User: The target is a putative transcriptional regulator from Longimicrobium, possibly just one domain of it, and the binder is an 80-residue miniprotein.

Target: MNAMTARALRAGRVRDVMQMQMVTVVPEMTVRELAQTLLDSGIRSAPVLDPAGKVLGLATQADVTRMAFGADRALVLVEGDDSRSDEDERTAARADVLRVRDVMGPVGDTVGSDEPLAEVVRRFLRGRVNQLLVVDHGMLLGIVTPVDVLGQVL

Starting binder: MIDVTIDLERLGLELDEDFDSRAFVLDGARYFLTREGDRLRVRVNPPPPDAPREEPSEPELLPPPQVIAAVTEAIIEAQR

Co-folded model of the target and the binder:
């Protein structure tokens, strides 16, 4: 591959292929609403945004699961011989009180809209991720997947 | 036709036991993936410039996203 051909392949940028329509959530959302949103949308994670569109974190199905089985689980078990039905009721009650901001994690690895597509592909493979959020200056712009990139490199 | 080979073990990719071969269409290009032991052979026919674009395959027929990423990397490297 000579330098001219390599330059032609590098002409594509993340912004040229990214998808801009995404499911996002807000930090004030309850954990119950988060769980419902993930289920209804068929997704395992959603970016958490402030009103300006800045990325505050990532809310995941694992966060919802951790709320159900996290540190407070041991305290509930110590309260006696409660049945699983009682523990389910306590978990359900916490889901109405806890907010996304209380359970979310960091957004993790992102890519910029100006990054070359070849770099994004390496990020999918080395990070073992099937998608990457596109973020410039803290602002969520879109999402990119391997299918998005494949069509551009031919 | 682009014809490249992916080392599945090097990339840590696991395919379903019945993944023997797969053909699919994206953006008018037809892809043929054939498993050869620990390697995946990828052949791509780009769309003919004068023919109507072939309809894309349904998403369910596509290989897993990590395989698509590996195919993409291999094509980029072959064109360097």

What is the site like?

Expert: It is largely helical and hydrophobic, including target V121, F124, L125, P146, V147, L150 and V153, with L154, N130 and the arginines R10, R122 and R128 alongside. The binder meets it with a helix and several strands. All structures and outcomes here are computational estimates, and none has been measured.

User: What does P65->V + I76->A do to the binder?

Expert: This mutant ranks far worse. In the binder's helix, P65 rests against target N130, and I76 against A118 and V153. The mutant has no reliable bound model. Alanine may leave a gap, or losing proline may alter the helix's start, but the effects cannot be separated.

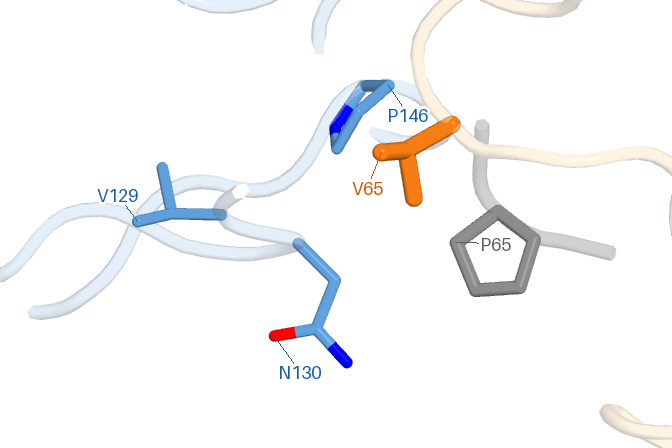
P65->V near target V129, N130 and P146, with the old side chain gray, the new one orange and target residues blue. These views use one predicted model apiece and draw its polar contacts as dashes; the description keeps to bonds found in a majority of the models.

User: And Q66->R + I76->F?

Expert: The pair is expected to hurt. Binder Q66 hydrogen-bonds to target N130 and the backbone of F124 and V129. Arginine bonds to the L125 backbone instead and brings positive charge close to R128. Binder F76 leaves target A118 and V153 for L9 and R10. Either repulsion or shifted packing could be responsible.

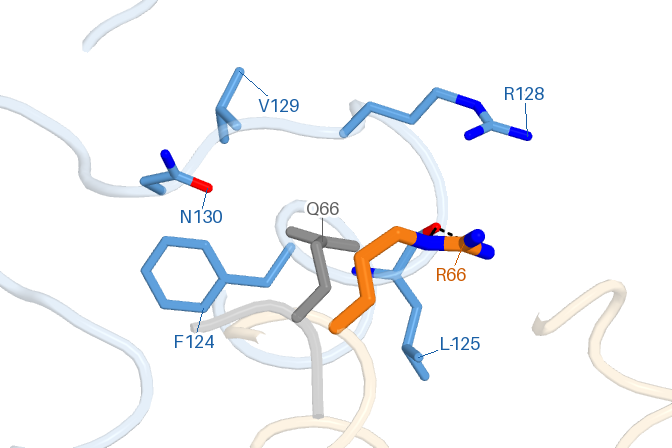
Q66->R with target F124, L125, R128, V129 and N130.

User: What about Y31->M + Q79->F?

Expert: It is computed to be strongly unfavorable. Binder Y31, on the third strand, lies against target L150 and L154, while Q79, in the helix, only grazes target T5, L9 and V153. The mutant cannot be placed with confidence, so contacts do not reveal which change matters.

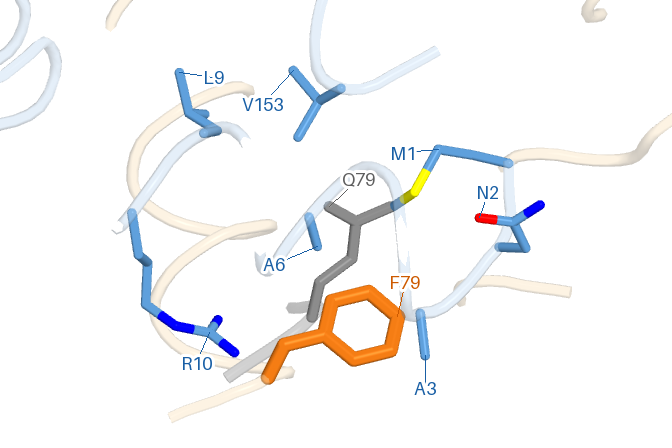
Q79->F near target A6, L9, R10 and V153.

User: How does A70->M fare?

Expert: It ranks about the same and is not kept. Methionine turns this helix position's faint contact with target L125 into real packing, but binder A69 loses target F124, perhaps cancelling the gain.

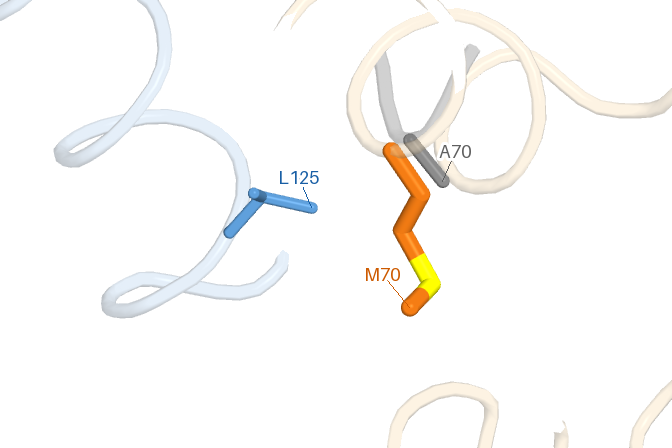
A70->M beside target L125.

User: What happens with G12->D + I76->Y?

Expert: It is far inferior by the score. Binder G12, in a loop, brushes target R128, and I76 sits on A118 and V153. No dependable complex emerges for the mutant. Tyrosine may be too bulky, or the loop may need glycine's flexibility.

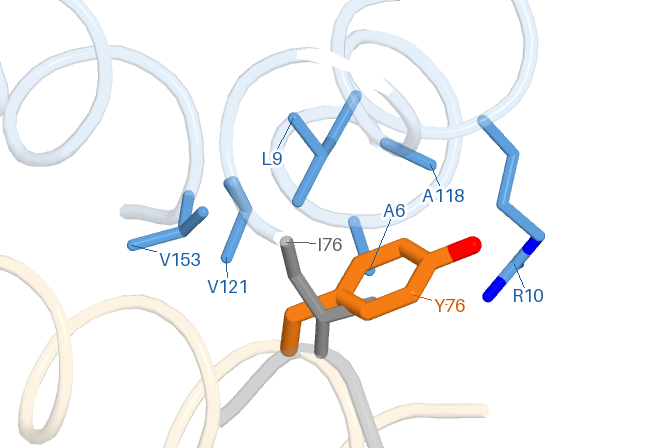
I76->Y among target L9, R10, A118, V121 and V153.

User: And D27->R + Y31->L?

Expert: This mutant is predicted to bind more tightly and becomes the working design. Binder D27, in a loop, hardly reaches target G151, whereas arginine lies against it and hydrogen-bonds to its backbone. Binder L31 keeps tyrosine's contacts with target L150 and L154. Nearby, binder F24 gains target L150, and binder L26 gains G151 and L154. The smaller leucine may let the sheet settle closer, though neither change can be credited alone.

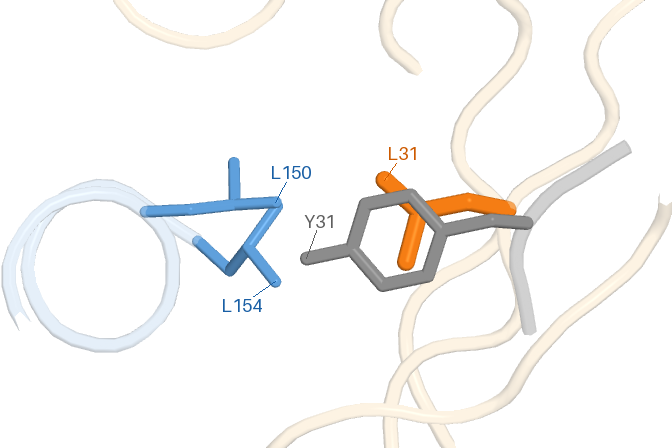
Y31->L beside target L150 and L154.

User: What does I68->F + T72->W do?

Expert: It ranks far below the working design. Both positions face the target from the binder's helix: I68 meets P146, V147 and L150, and T72 meets V121, V149 and L150. The mutant has no trustworthy bound arrangement. Two large rings plausibly overfill this space.

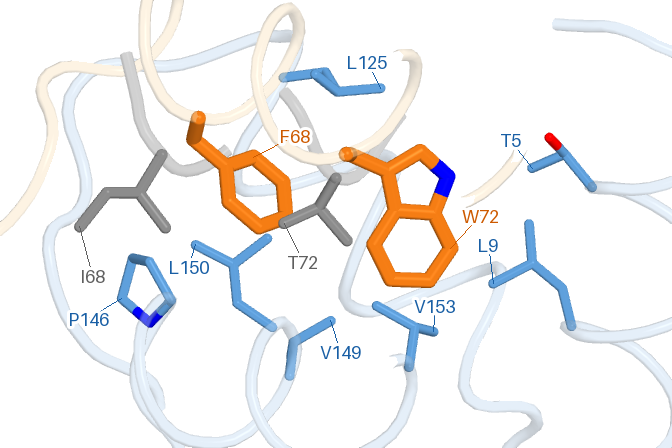
I68->F + T72->W with target L125, P146, V149, L150 and V153.

User: How about I75->E?

Expert: It is expected to hurt badly. Binder I75, in the helix, touches target V153, and with glutamate the binder's placement becomes uncertain. A charge is probably costly against this hydrophobic surface.

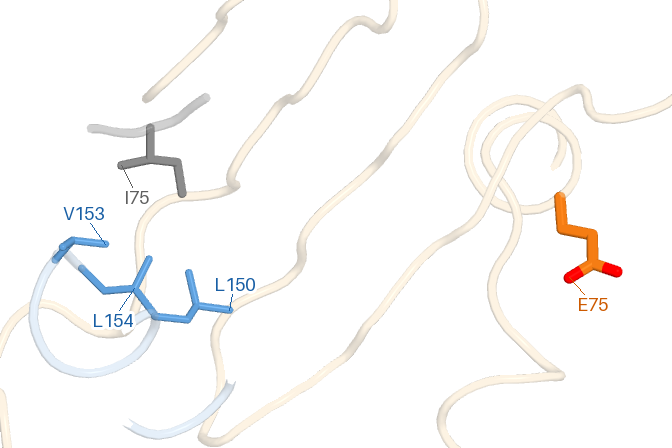
I75->E laid onto the working design's pose, near target L150, V153 and L154.

User: And I68->T?

Expert: The ranking is essentially unchanged, so isoleucine stays. Threonine still meets target P146, V147 and L150. Binder F24 loses target L150, while binder A69 gains F124 and binder Q79 bonds to the V153 backbone. A smaller, beta-branched side chain seems tolerated.

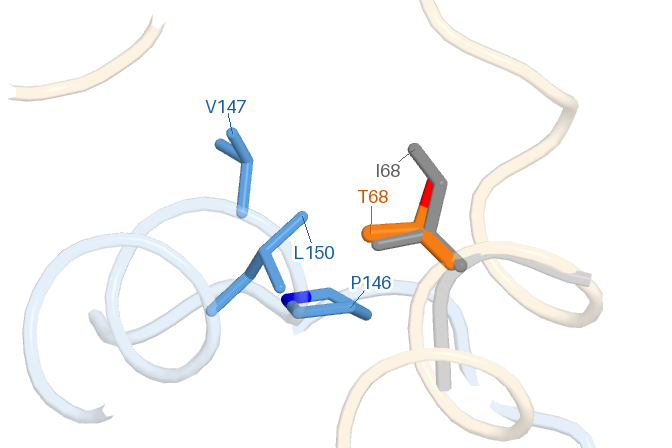
I68->T with target P146, V147 and L150.

User: What about I68->M?

Expert: It is predicted to bind much more weakly. Methionine only skims target P146, V147 and L150, where isoleucine sits snugly. Binder F24 and L31 also lose L150, and L31 loses L154. A long, flexible chain may fit less well than a compact, branched one.

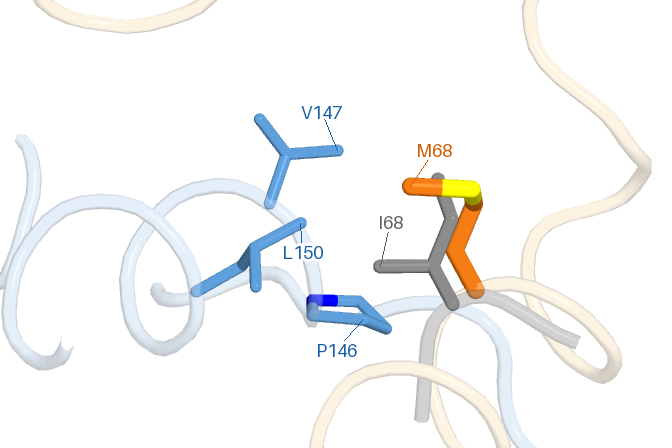
I68->M near target P146, V147 and L150.

User: How does L31->M compare?

Expert: It ranks far worse. Methionine retains leucine's contacts with target L150 and L154, so those do not explain the drop. However, binder F24 loses L150, binder L26 loses G151, and binder R27 loses its hydrogen bond to G151, suggesting that the sheet sits differently.

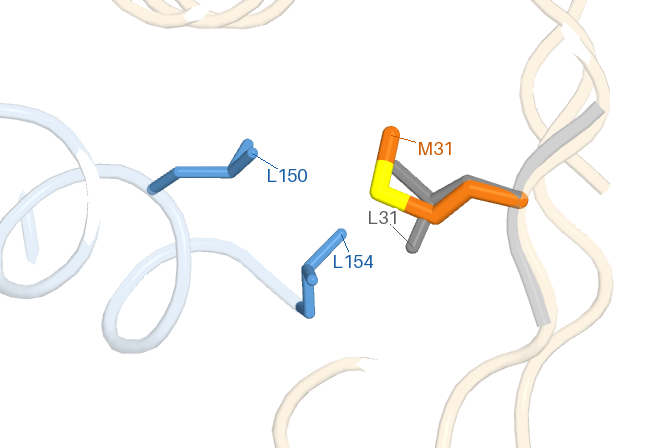
L31->M beside target L150 and L154.

User: And I68->F by itself?

Expert: It is computed to be highly unfavorable, even without the tryptophan. The ring still meets target P146, V147 and L150, but binder F24 and L26 lose L150, and L26 loses G151. New contacts, including a salt bridge from binder R27 to target D148, do not compensate. The extra bulk may displace the neighboring strand.

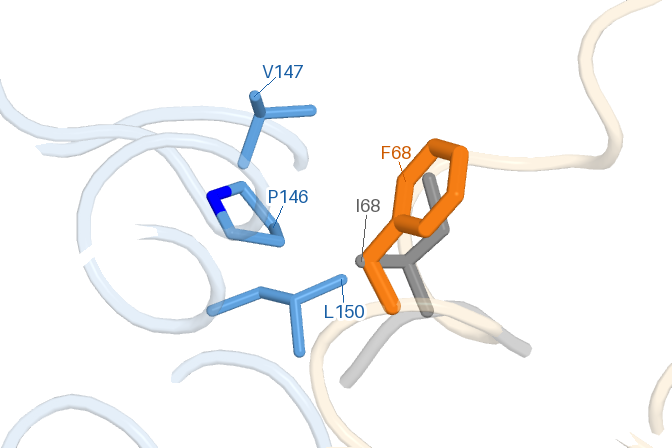
I68->F with target P146, V147 and L150.

User: What does L62->T do?

Expert: It is inferior by the score. Binder L62, in a loop, lightly touches target V147, while threonine makes no lasting contact. Binder R27 loses its bond to target G151, although binder Q79 gains one to V153. The cost may be indirect.

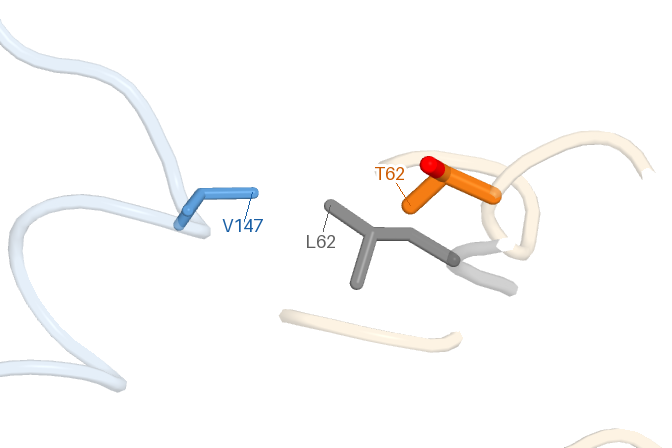
L62->T near target V147.

User: How about Q66->L?

Expert: It is expected to help and joins the working design. Glutamine's hydrogen bonds to the target backbone at F124 and V129 give way to leucine packing against F124, with the R128 contact retained. Binder A69 gains target F124 and binder Q79 bonds to the V153 backbone, while binder I75 loses V153. Leucine may suit this edge because it covers nonpolar surface without the cost of stripping water from an amide.

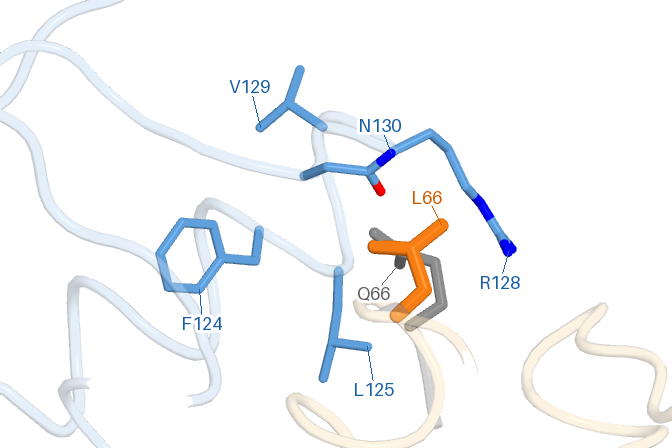
Q66->L among target F124, L125, R128, V129 and N130.

User: And R80->L?

Expert: It is computed to be roughly neutral and is not carried forward. The binder's terminal arginine lies near the like charge of target R122, whereas leucine rests against target R10. That repulsion may matter little at a chain end.

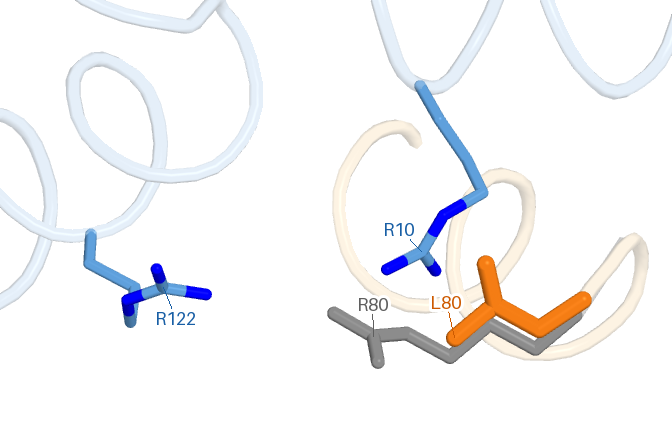
R80->L with target R10 and R122.

User: What about A70->K?

Expert: It ranks worse, so alanine stays. Lysine lies against target L125, which alanine scarcely reaches. Methionine makes that contact without penalty in the starting design, so charge is a likelier cause than length.

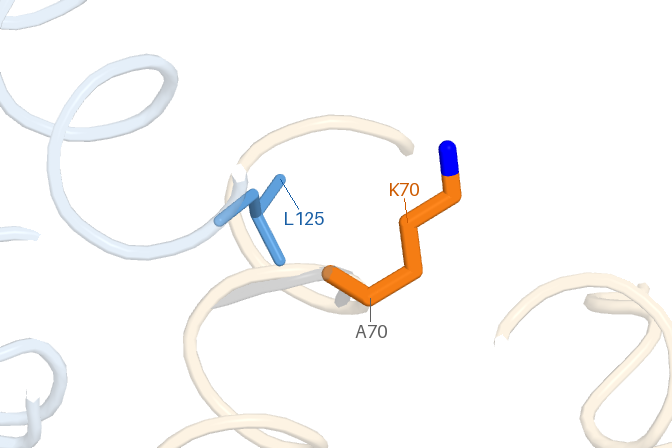
A70->K beside target L125.

User: Which design ranks best overall?

Expert: The one carrying D27->R + Y31->L + Q66->L. It ranks far better than the start, and its interface is confidently predicted.

Final binder: MIDVTIDLERLGLELDEDFDSRAFVLRGARLFLTREGDRLRVRVNPPPPDAPREEPSEPELLPPPLVIAAVTEAIIEAQR

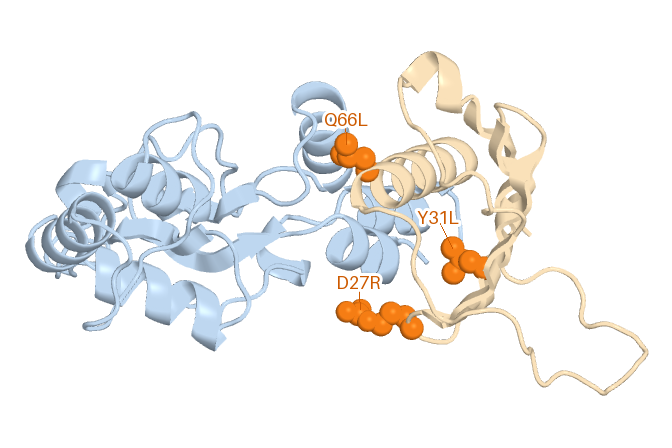
The whole final complex, with the target pale blue, the binder pale orange and the side chains from D27->R + Y31->L + Q66->L as orange spheres.

User: What does this target want from a binder?

Expert: The predictions favor closely fitted, mostly nonpolar side chains. On the binder's helix, that means leucine at 66 against target F124 and R128, and beta-branched isoleucine or threonine at 68 against P146, V147 and L150. Binder A69, T72 and I76 continue this face, though none is changed in isolation. On the sheet, they favor binder F24, L26 and L31 covering target L150 and L154, together with arginine at loop position 27 reaching G151.

They disfavor methionine at binder positions 31 and 68, phenylalanine at 68, threonine at 62, lysine at 70 and glutamate at 75. Arginine at 66, tryptophan at 72, and alanine or aromatics at 76 are suspect only from paired changes. Across this site, shape appears to matter more than added hydrophobic bulk.